Substitutions in a nanobody against a Uma2 family endonuclease

Target, a Uma2 family endonuclease from Selenomonadaceae: MDNPSYKDFNEYSYEIINGKIYAMTQPNIQHIRITKNIFRQFDRYLDDKPCEAFSDSLAVFYDETNRKNYVIPDVMIICNRNIIRFNGAYGSPDLIVEVLSSSTAQNDRTLKKDIYEKIGVKEYWIVDINNRLVEVYLNKDGRFETDRFYLYLTDEEIAENDLLPADDRNKVDYEDCIKVSLYDDLYVKLKDIFNNVY

Starting nanobody (VHH): QVQLVESGGGLVQPGGSLRLSCVASGFTFRKYFMNWFRQAPGKEREFVAGVLLGGRRTYYADSVKGRFTVSRDDAKNTVYLQMNSLKPEDTGVYYCKRQGKRREDDLWGQGTQVTVSS

In silico complex, binder last:
């Protein structure tokens, strides 16, 4: 197993995917806020439940054939606690969230999506900060299927598109929350995801 | 009657172009996020492109980015998919989707066949 004492010297983070090293840039404030906002929603809901939420810094050793391969998802939910070890998770999380950055966007939409599909991740979110968009993929019979695309619309955008009078902002025919498939009553509001994010 | 009707599919040579249309009826079209999906034989339905309220924001699958353009005309209750530089991999049935507030409120069209072959 990997030696956890190595973490004391990291000035930057990386992932090892199929034997290749991918450097991770330092997250900006908006990435950090999005990650925190999503984690808070999951963590609060899961407080009295067997599943556990994690944000940042937990390595997921996804490859049973080569345990040197790992990813570090921005947010995740793990329900099988038996995969959690001192230095990371060994197996598949139930839900993964990746918040896009300029250095990871291609991998999140292609390479990582394929990996998460194959190892049995049940639900995968890709958060596009610039477009205030969340892509949700559900794993059905071993294949990710695009469930829905969720777009956060500001009150200004709604008024500009003439969808609502300004005084009737809560009456919109577009989705304002994401239902998390792991539970019947876990909803995450888009407004809360993008709280304090430009 | 609430419905989506796609048209404009057909047979086209590699490198060619097609323009798909999806006409909506029976609901307030301009209030909805509209998507295009496709399904190749033996494969799952996959996302192709989406257009938001008012047409100001569009989204594309990586496989079609730069080749396809999605747009909407709210006055005609129609969403379009302009497909350029078509490849055999683009072959499939193309579906228009209105994304509802809840999954059970989603609305799908019947689909239009696009075939790219020499």
């Amino acid at each position: 197993m990997d030696n956890p004492s190595y973490k004391d010297f990291n000035e930057y983070s990386y992932e090892i995917i199929n034997g290749k090293i991918y450097a991770m840039t330092q997250p900006n404030i908006q990435h950090i806020r999005i990650t925190k906002n999503i984690f808070r929603q999951f963590d609060r809901y899961l407080d009295d439940k067997p599943c556990e939420a994690f944000s940042d810094s937990l390595a997921v050793f996804y490859d049973e054939t080569n345990r040197k391969n790992y990813v570090i998802p921005d947010v995740m939910i793990i329900c099988n606690r038996n995969i959690i070890r001192f230095n990371g998770a060994y197996g598949s999380p139930d839900l993964i969230v990746e918040v896009l950055s300029s250095s990871t966007a291609q991998n999140d939409r292609t390479l990582k999506k394929d990996i998460y599909e194959k190892i049995g991740v049940k639900e995968y979110w890709i958060v596009d900060i610039n477009n205030r968009l969340v892509e949700v993929y559900l794993n059905k019979d071993g294949r990710f299927e695009t469930d829905r695309f969720y777009l956060y619309l500001t009150d200004e955008e709604i008024a500009e598109n003439d969808l609502l009078p300004a005084d009737d902002r809560n009456k919109v025919d577009y989705e304002d929350c994401i239902k998390v498939s792991l539970y019947d009553d876990l909803y995450v509001k888009l407004k809360d995801i993008f709280n304090n994010v430009y | 009657q609430v419905q989506l009707v796609e048209s404009g599919g057909g047979l086209v040579q590699p490198g060619g172009s097609l323009r798909l249309s999806c006409v909506a009826s029976g609901f307030t079209f301009r209030k909805y996020f509209m998507n295009w999906f496709r399904q190749a034989p033996g494969k799952e339905r996959e996302f192709v492109a989406g257009v938001l309220l008012g047409g100001r924001r569009t989204y594309y699958a990586d496989s079609v980015k730069g080749r396809f353009t999605v747009s909407r005309d709210d006055a005609k209750n129609t969403v379009y998919l302009q497909m350029n530089s078509l490849k055999p991999e683009d072959t499939g049935v193309y579906y228009c989707k209105r994304q509802g507030k809840r999954r059970e409120d989603d609305l799908w069209g019947q689909g239009t066949q696009v075939t790219v072959s020499s």

The site centered on target T146 to L153, where F149 and L151, with nearby L133, offered a hydrophobic surface bordered by charged residues. Binder F33, F47, L52 and Y59 covered it, while salt bridges reached target D147, R148, E157 and E160. Numbering is sequential along each chain and follows no antibody scheme. All structures and outcomes were computed predictions, not laboratory measurements.

1. The first mutant combined F33Y, L53P and Q99L. Binder F33 had rested on target F149, L53 had no stable partner, and Q99 had hydrogen-bonded to target E175 and the F149 backbone. It ranked about level with the start, which remained the working design. In a shifted pose, Y33 met target L153 and Y174, L99 made only glancing contact, and binder F37 moved onto target F149, perhaps offsetting the losses.

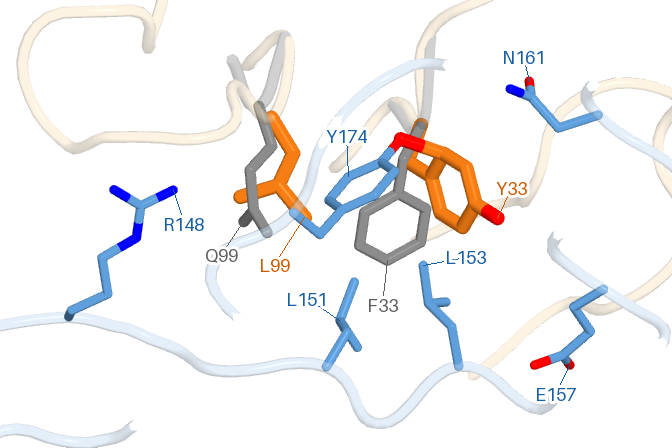
Q99L and F33Y near target R148, L153 and Y174, with the old binder overlaid on the new pose, old side chains gray, new ones orange and target residues blue. Here and below, any dashes link polar atoms that lie close in one sampled model; the discussion ignores those that don't recur across predictions.

2. R103H replaced a CDR3 arginine that formed a salt bridge with target D147. Predicted affinity hardly moved, and the substitution was not kept. The pose shifted and H103 only grazed target D147 and R148, suggesting that this bridge was dispensable.

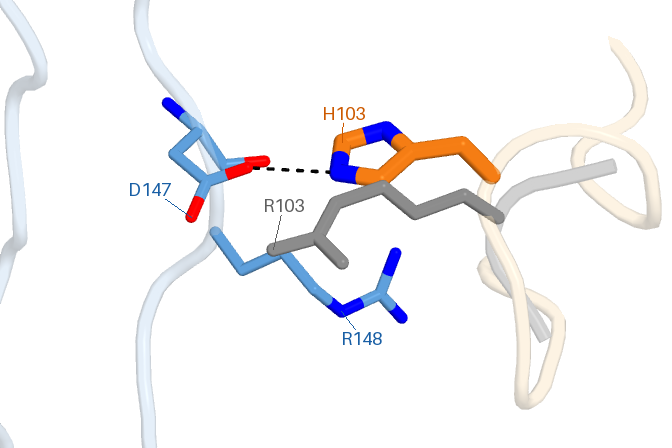
R103H beside target D147 and R148, with the old binder overlaid on the new pose.

3. R57M changed a CDR2 arginine that paired with target E157, hydrogen-bonded to the N131 backbone and lay against L151, close to the like-charged R132. The mutant ranked far worse and was dropped. No reliable pose emerged. Methionine is long and flexible, but probably could not replace the charge and hydrogen-bond donors.

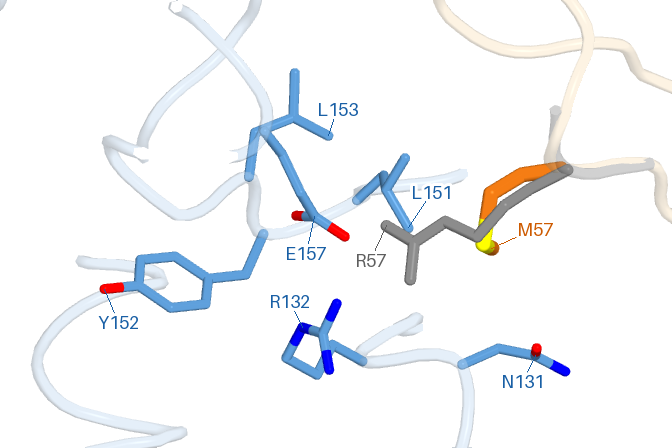
R57M overlaid on the earlier pose, near target N131, R132, L151 and E157.

4. R30N altered a CDR1 residue with no lasting target contact. The predicted effect was neutral, so R30 stayed. N30 also found no partner, consistent with a peripheral position, although a few contacts rearranged elsewhere.

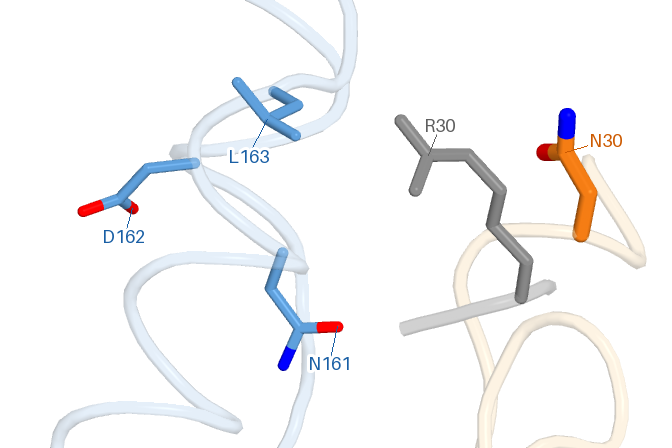
R30N with target N161, D162 and L163.

5. L52F enlarged a CDR2 leucine that sat against target L151. The ranking was essentially unchanged, and leucine was retained. F52 reached both L151 and L153 of the target, so the ring apparently fitted without adding much.

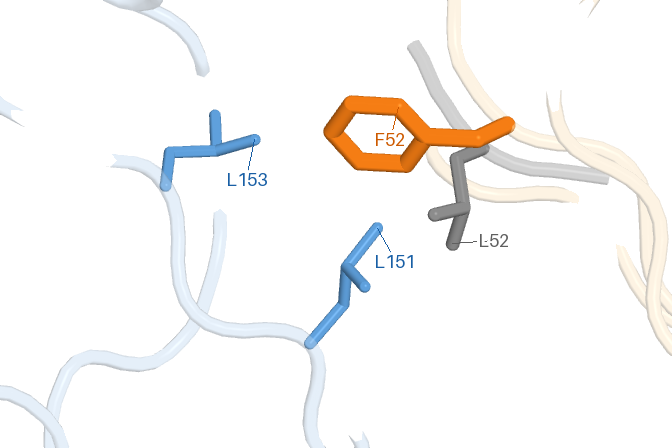
L52F beside target L151 and L153.

6. R57L put a branched hydrophobe in place of the arginine linking target N131 and E157. Predicted affinity fell, and R57 stayed. The complex could not be modelled with confidence. Leucine might suit target L151, but it could supply neither polar interaction.

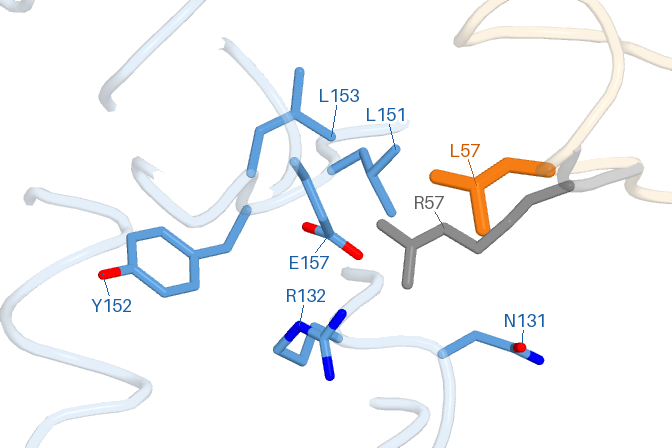
R57L overlaid on the earlier pose, near target N131, L151 and E157.

7. R57H exchanged the same arginine, the partner of target E157, for a polar ring. This was predicted to weaken binding greatly and was rejected. The binder's placement was uncertain. Histidine can donate hydrogen bonds, but it is shorter and mostly neutral, and probably could not maintain the salt bridge.

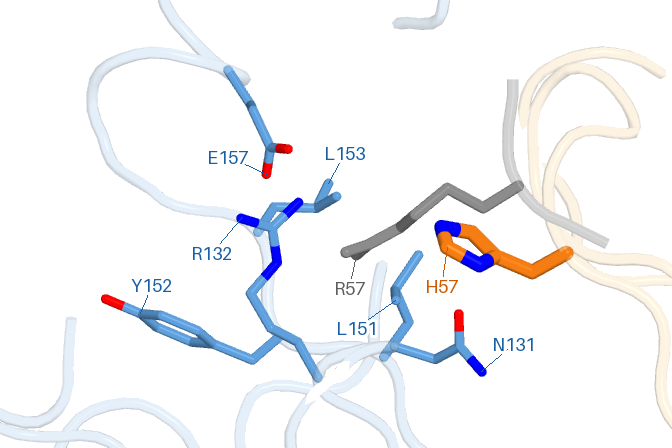
R57H among target N131, R132, L151 and E157.

8. T28N, L53F and K101H came together. Binder T28 and L53 had lacked steady contacts, and K101 had brushed target R148, Y174 and E175. The mutant ranked higher and became the working design. F53 lay against target L153 and V172, while N28 and H101 touched the target only lightly. Binder R30 and K43 gained salt bridges to target D168 and D114, respectively. Extra hydrophobic coverage by F53 was a plausible cause, though none of the substitutions was tested alone.

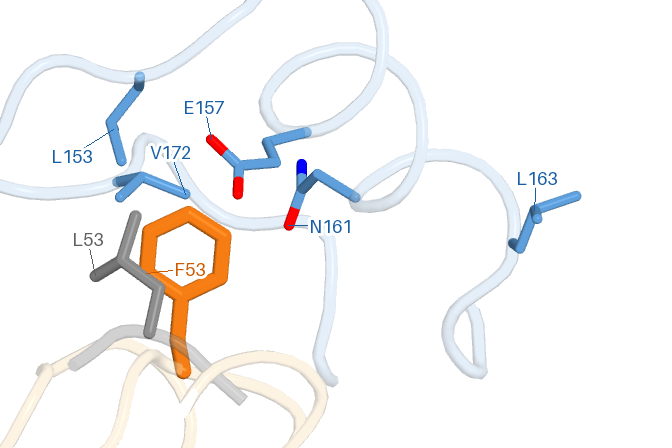
L53F with target L153, E157, N161 and V172.

9. L52S and D106M changed a leucine now resting on target L153 and E157, and a CDR3 aspartate paired with target R148. Predicted affinity fell sharply, and both were discarded. There was no dependable pose to inspect. Lost nonpolar bulk, the lost salt bridge or both could have been responsible.

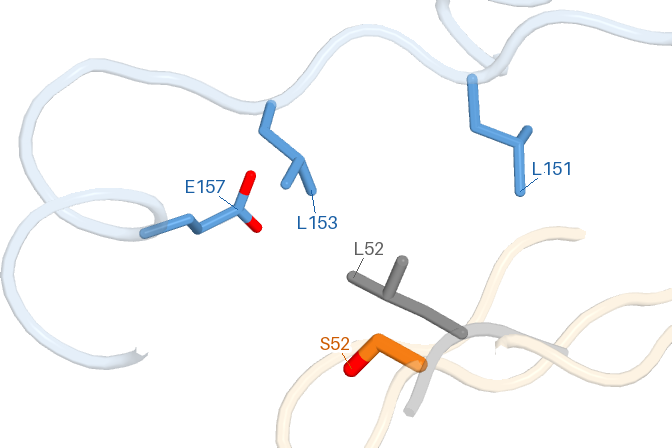
L52S near target L151, L153 and E157.

10. The next mutant carried R56F, Y59H and R103L. Binder R56 and R103 had paired with target E160 and D147, and Y59 had covered target N131, L133 and L151. It ranked far lower and was set aside. No convincing pose was found. Removing charge pairs while placing a smaller, polar ring over the leucines may have cost too much at once.

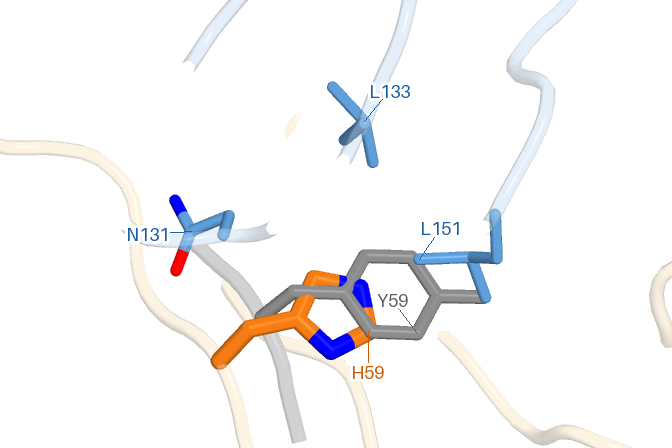
Y59H beside target N131, L133 and L151.

11. L52F was paired with H101V. Binder L52 had contacted target L153 and E157, while H101 had skimmed target R148 and D173 to E175. The predicted effect was strongly negative, and the working design stood. F52 sat on target L151 and V101 on K171 to D173, but binder F53 lost target L153 and binder R57 lost its bond to the N131 backbone. Since L52F had been tolerated beside L53, the adjacent phenylalanines may have disturbed CDR2, although valine's part was not separated.

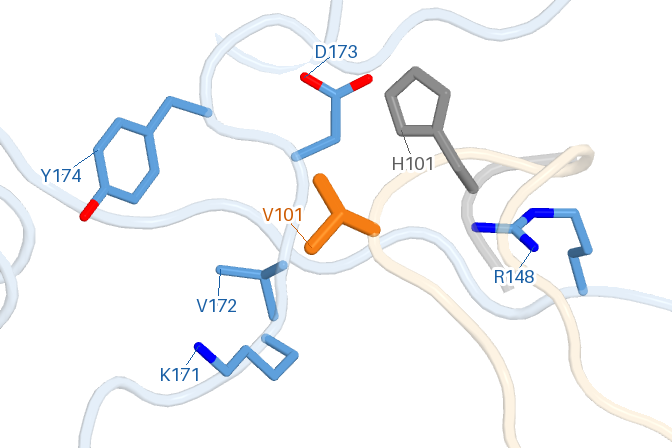
H101V with target R148 and K171 to Y174.

12. L52F was next combined with R56N, altering the leucine on target L153 and E157 and the arginine paired with target E160. The mutant ranked worse and was not carried forward. The pose shifted, F52 moved to target L133 and L151, and N56 had no stable partner. Binder F37 also left target T146 and F149. Either the bulkier ring or the missing charge could have unsettled the fit.

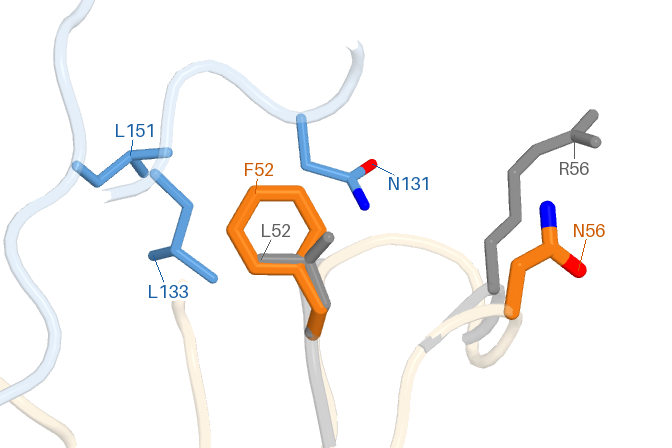
L52F and R56N with target N131, L133 and L151, the old binder overlaid on the new pose.

13. R57W replaced the arginine that now bonded to the backbones of target N131 and Y152 as well as pairing with E157. Predicted affinity fell steeply, so arginine remained. The pose was unresolved. Together with methionine, leucine and histidine, tryptophan suggested that bulk could not stand in for a long, positively charged hydrogen-bond donor.

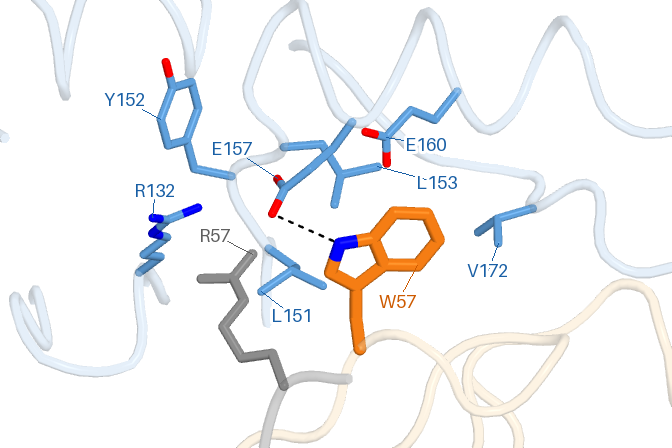
R57W among target R132, L151, Y152 and E157.

14. F53W and R103Y changed the ring on target L153 and V172 and the arginine paired with target D147. The mutant ranked about the same and was not adopted. W53 kept both contacts and added target N170, Y103 made no lasting contact, and binder D106 lost its bridge to target R148. Position 53 seemed to have room for a larger ring, though gains and losses may have cancelled.

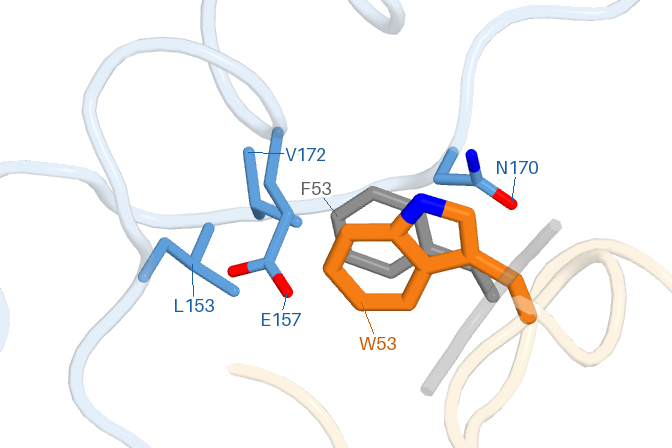
F53W with target L153, E157, N170 and V172.

15. Y32K and R103D replaced a CDR1 tyrosine that grazed target D173 and the arginine lying against target D147 and R148. Predicted affinity rose, and both entered the working design. In a shifted pose, K32 formed a salt bridge with target D173 despite nearby K171, while D103 only brushed target V172. Binder N28 and K31 gained hydrogen bonds to target P165 and N161, and the bridges from binder R30 and K43 disappeared. Closer engagement of CDR1 may explain the gain, which could not be assigned to either substitution alone.

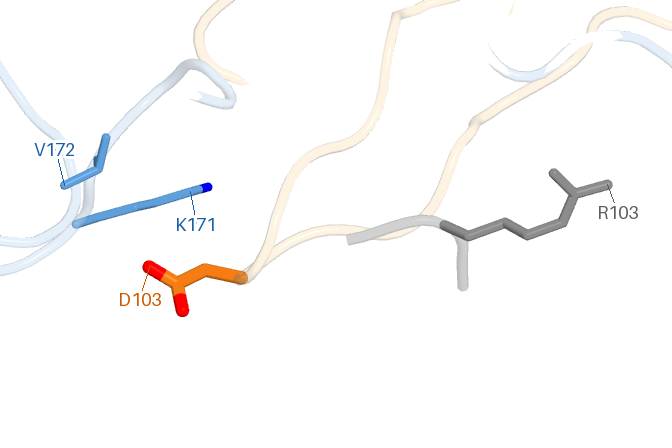
R103D near target K171 and V172, with the old binder overlaid on the new pose.

16. H101V was tried alone. Binder H101 now lay against target V172, D173 and E175 and hydrogen-bonded to the V172 backbone. The substitution was predicted to strengthen binding and was kept. V101 gave up that bond but contacted the whole target stretch from V172 to E175, while binder F33, F37 and Y59 gained contacts with target F149, T146 and L133, respectively. Compact valine probably seated better against this loop. The contrast with mutant 11 pointed to L52F or the earlier pose as the difficulty there.

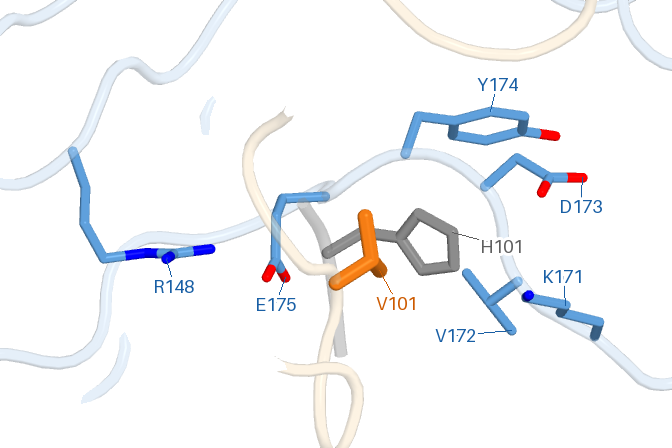
H101V with target R148 and K171 to E175.

17. L52F, F53L and D106F were combined. Binder L52 and F53 had shared target L153 and E157, F53 also reaching N161, and binder D106 had paired with target R148. The mutant ranked far worse and was discarded. It gave no trustworthy pose. Swapping the CDR2 side chains may have spoiled their fit, and phenylalanine at 106 could not form the salt bridge.

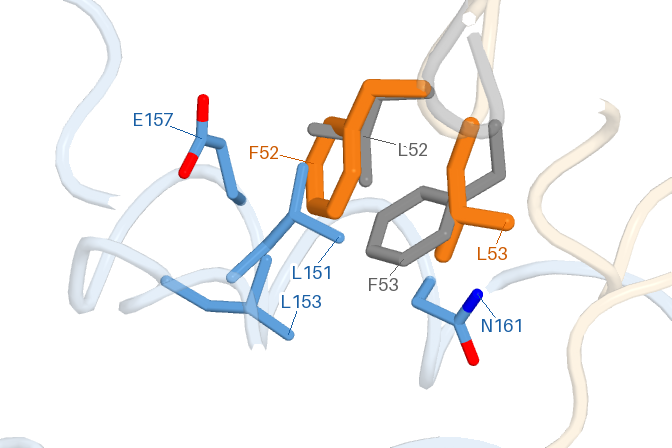
L52F and F53L overlaid on the earlier pose, near target L151, L153, E157 and N161.

Mutant 16 was the best design overall, ranking far above the start with a confidently predicted interface. It carried T28N, Y32K, L53F, K101V (by way of histidine) and R103D.

Final sequence: QVQLVESGGGLVQPGGSLRLSCVASGFNFRKKFMNWFRQAPGKEREFVAGVLFGGRRTYYADSVKGRFTVSRDDAKNTVYLQMNSLKPEDTGVYYCKRQGVRDEDDLWGQGTQVTVSS

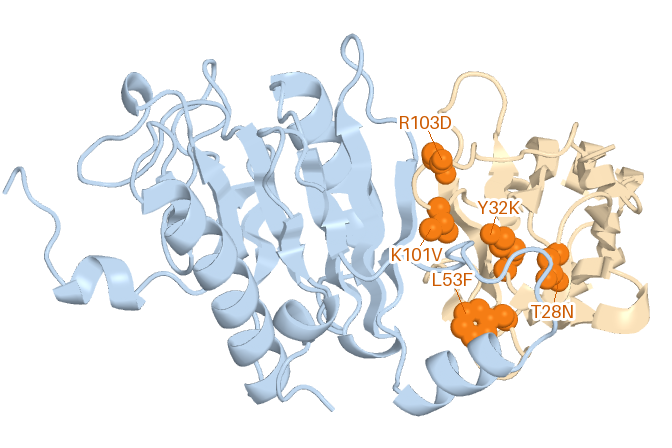
The final complex, with the target pale blue, the binder pale orange and side chains that differ from the start as orange spheres.

The predictions favored a hydrophobic center with matched charges around it. Binder aromatics F33, F37, F47 and Y59 covered the surface around target F149 and L151, while leucine at 52 and an aromatic at 53 met target L153. The clearest requirement was arginine at binder position 57, joining target E157 to nearby backbone groups. A compact valine at 101 suited target V172 to E175 in the final pose. Binder K32, R56 and D106 complemented target D173, E160 and R148, although none was tested alone, whereas arginine at 103 was dispensable. The predictions argued against replacing R57 and against combinations that removed R56 or D106. They also favored leaving L52 alone, since every mutant that changed it after F53 was adopted ranked lower, always alongside other substitutions.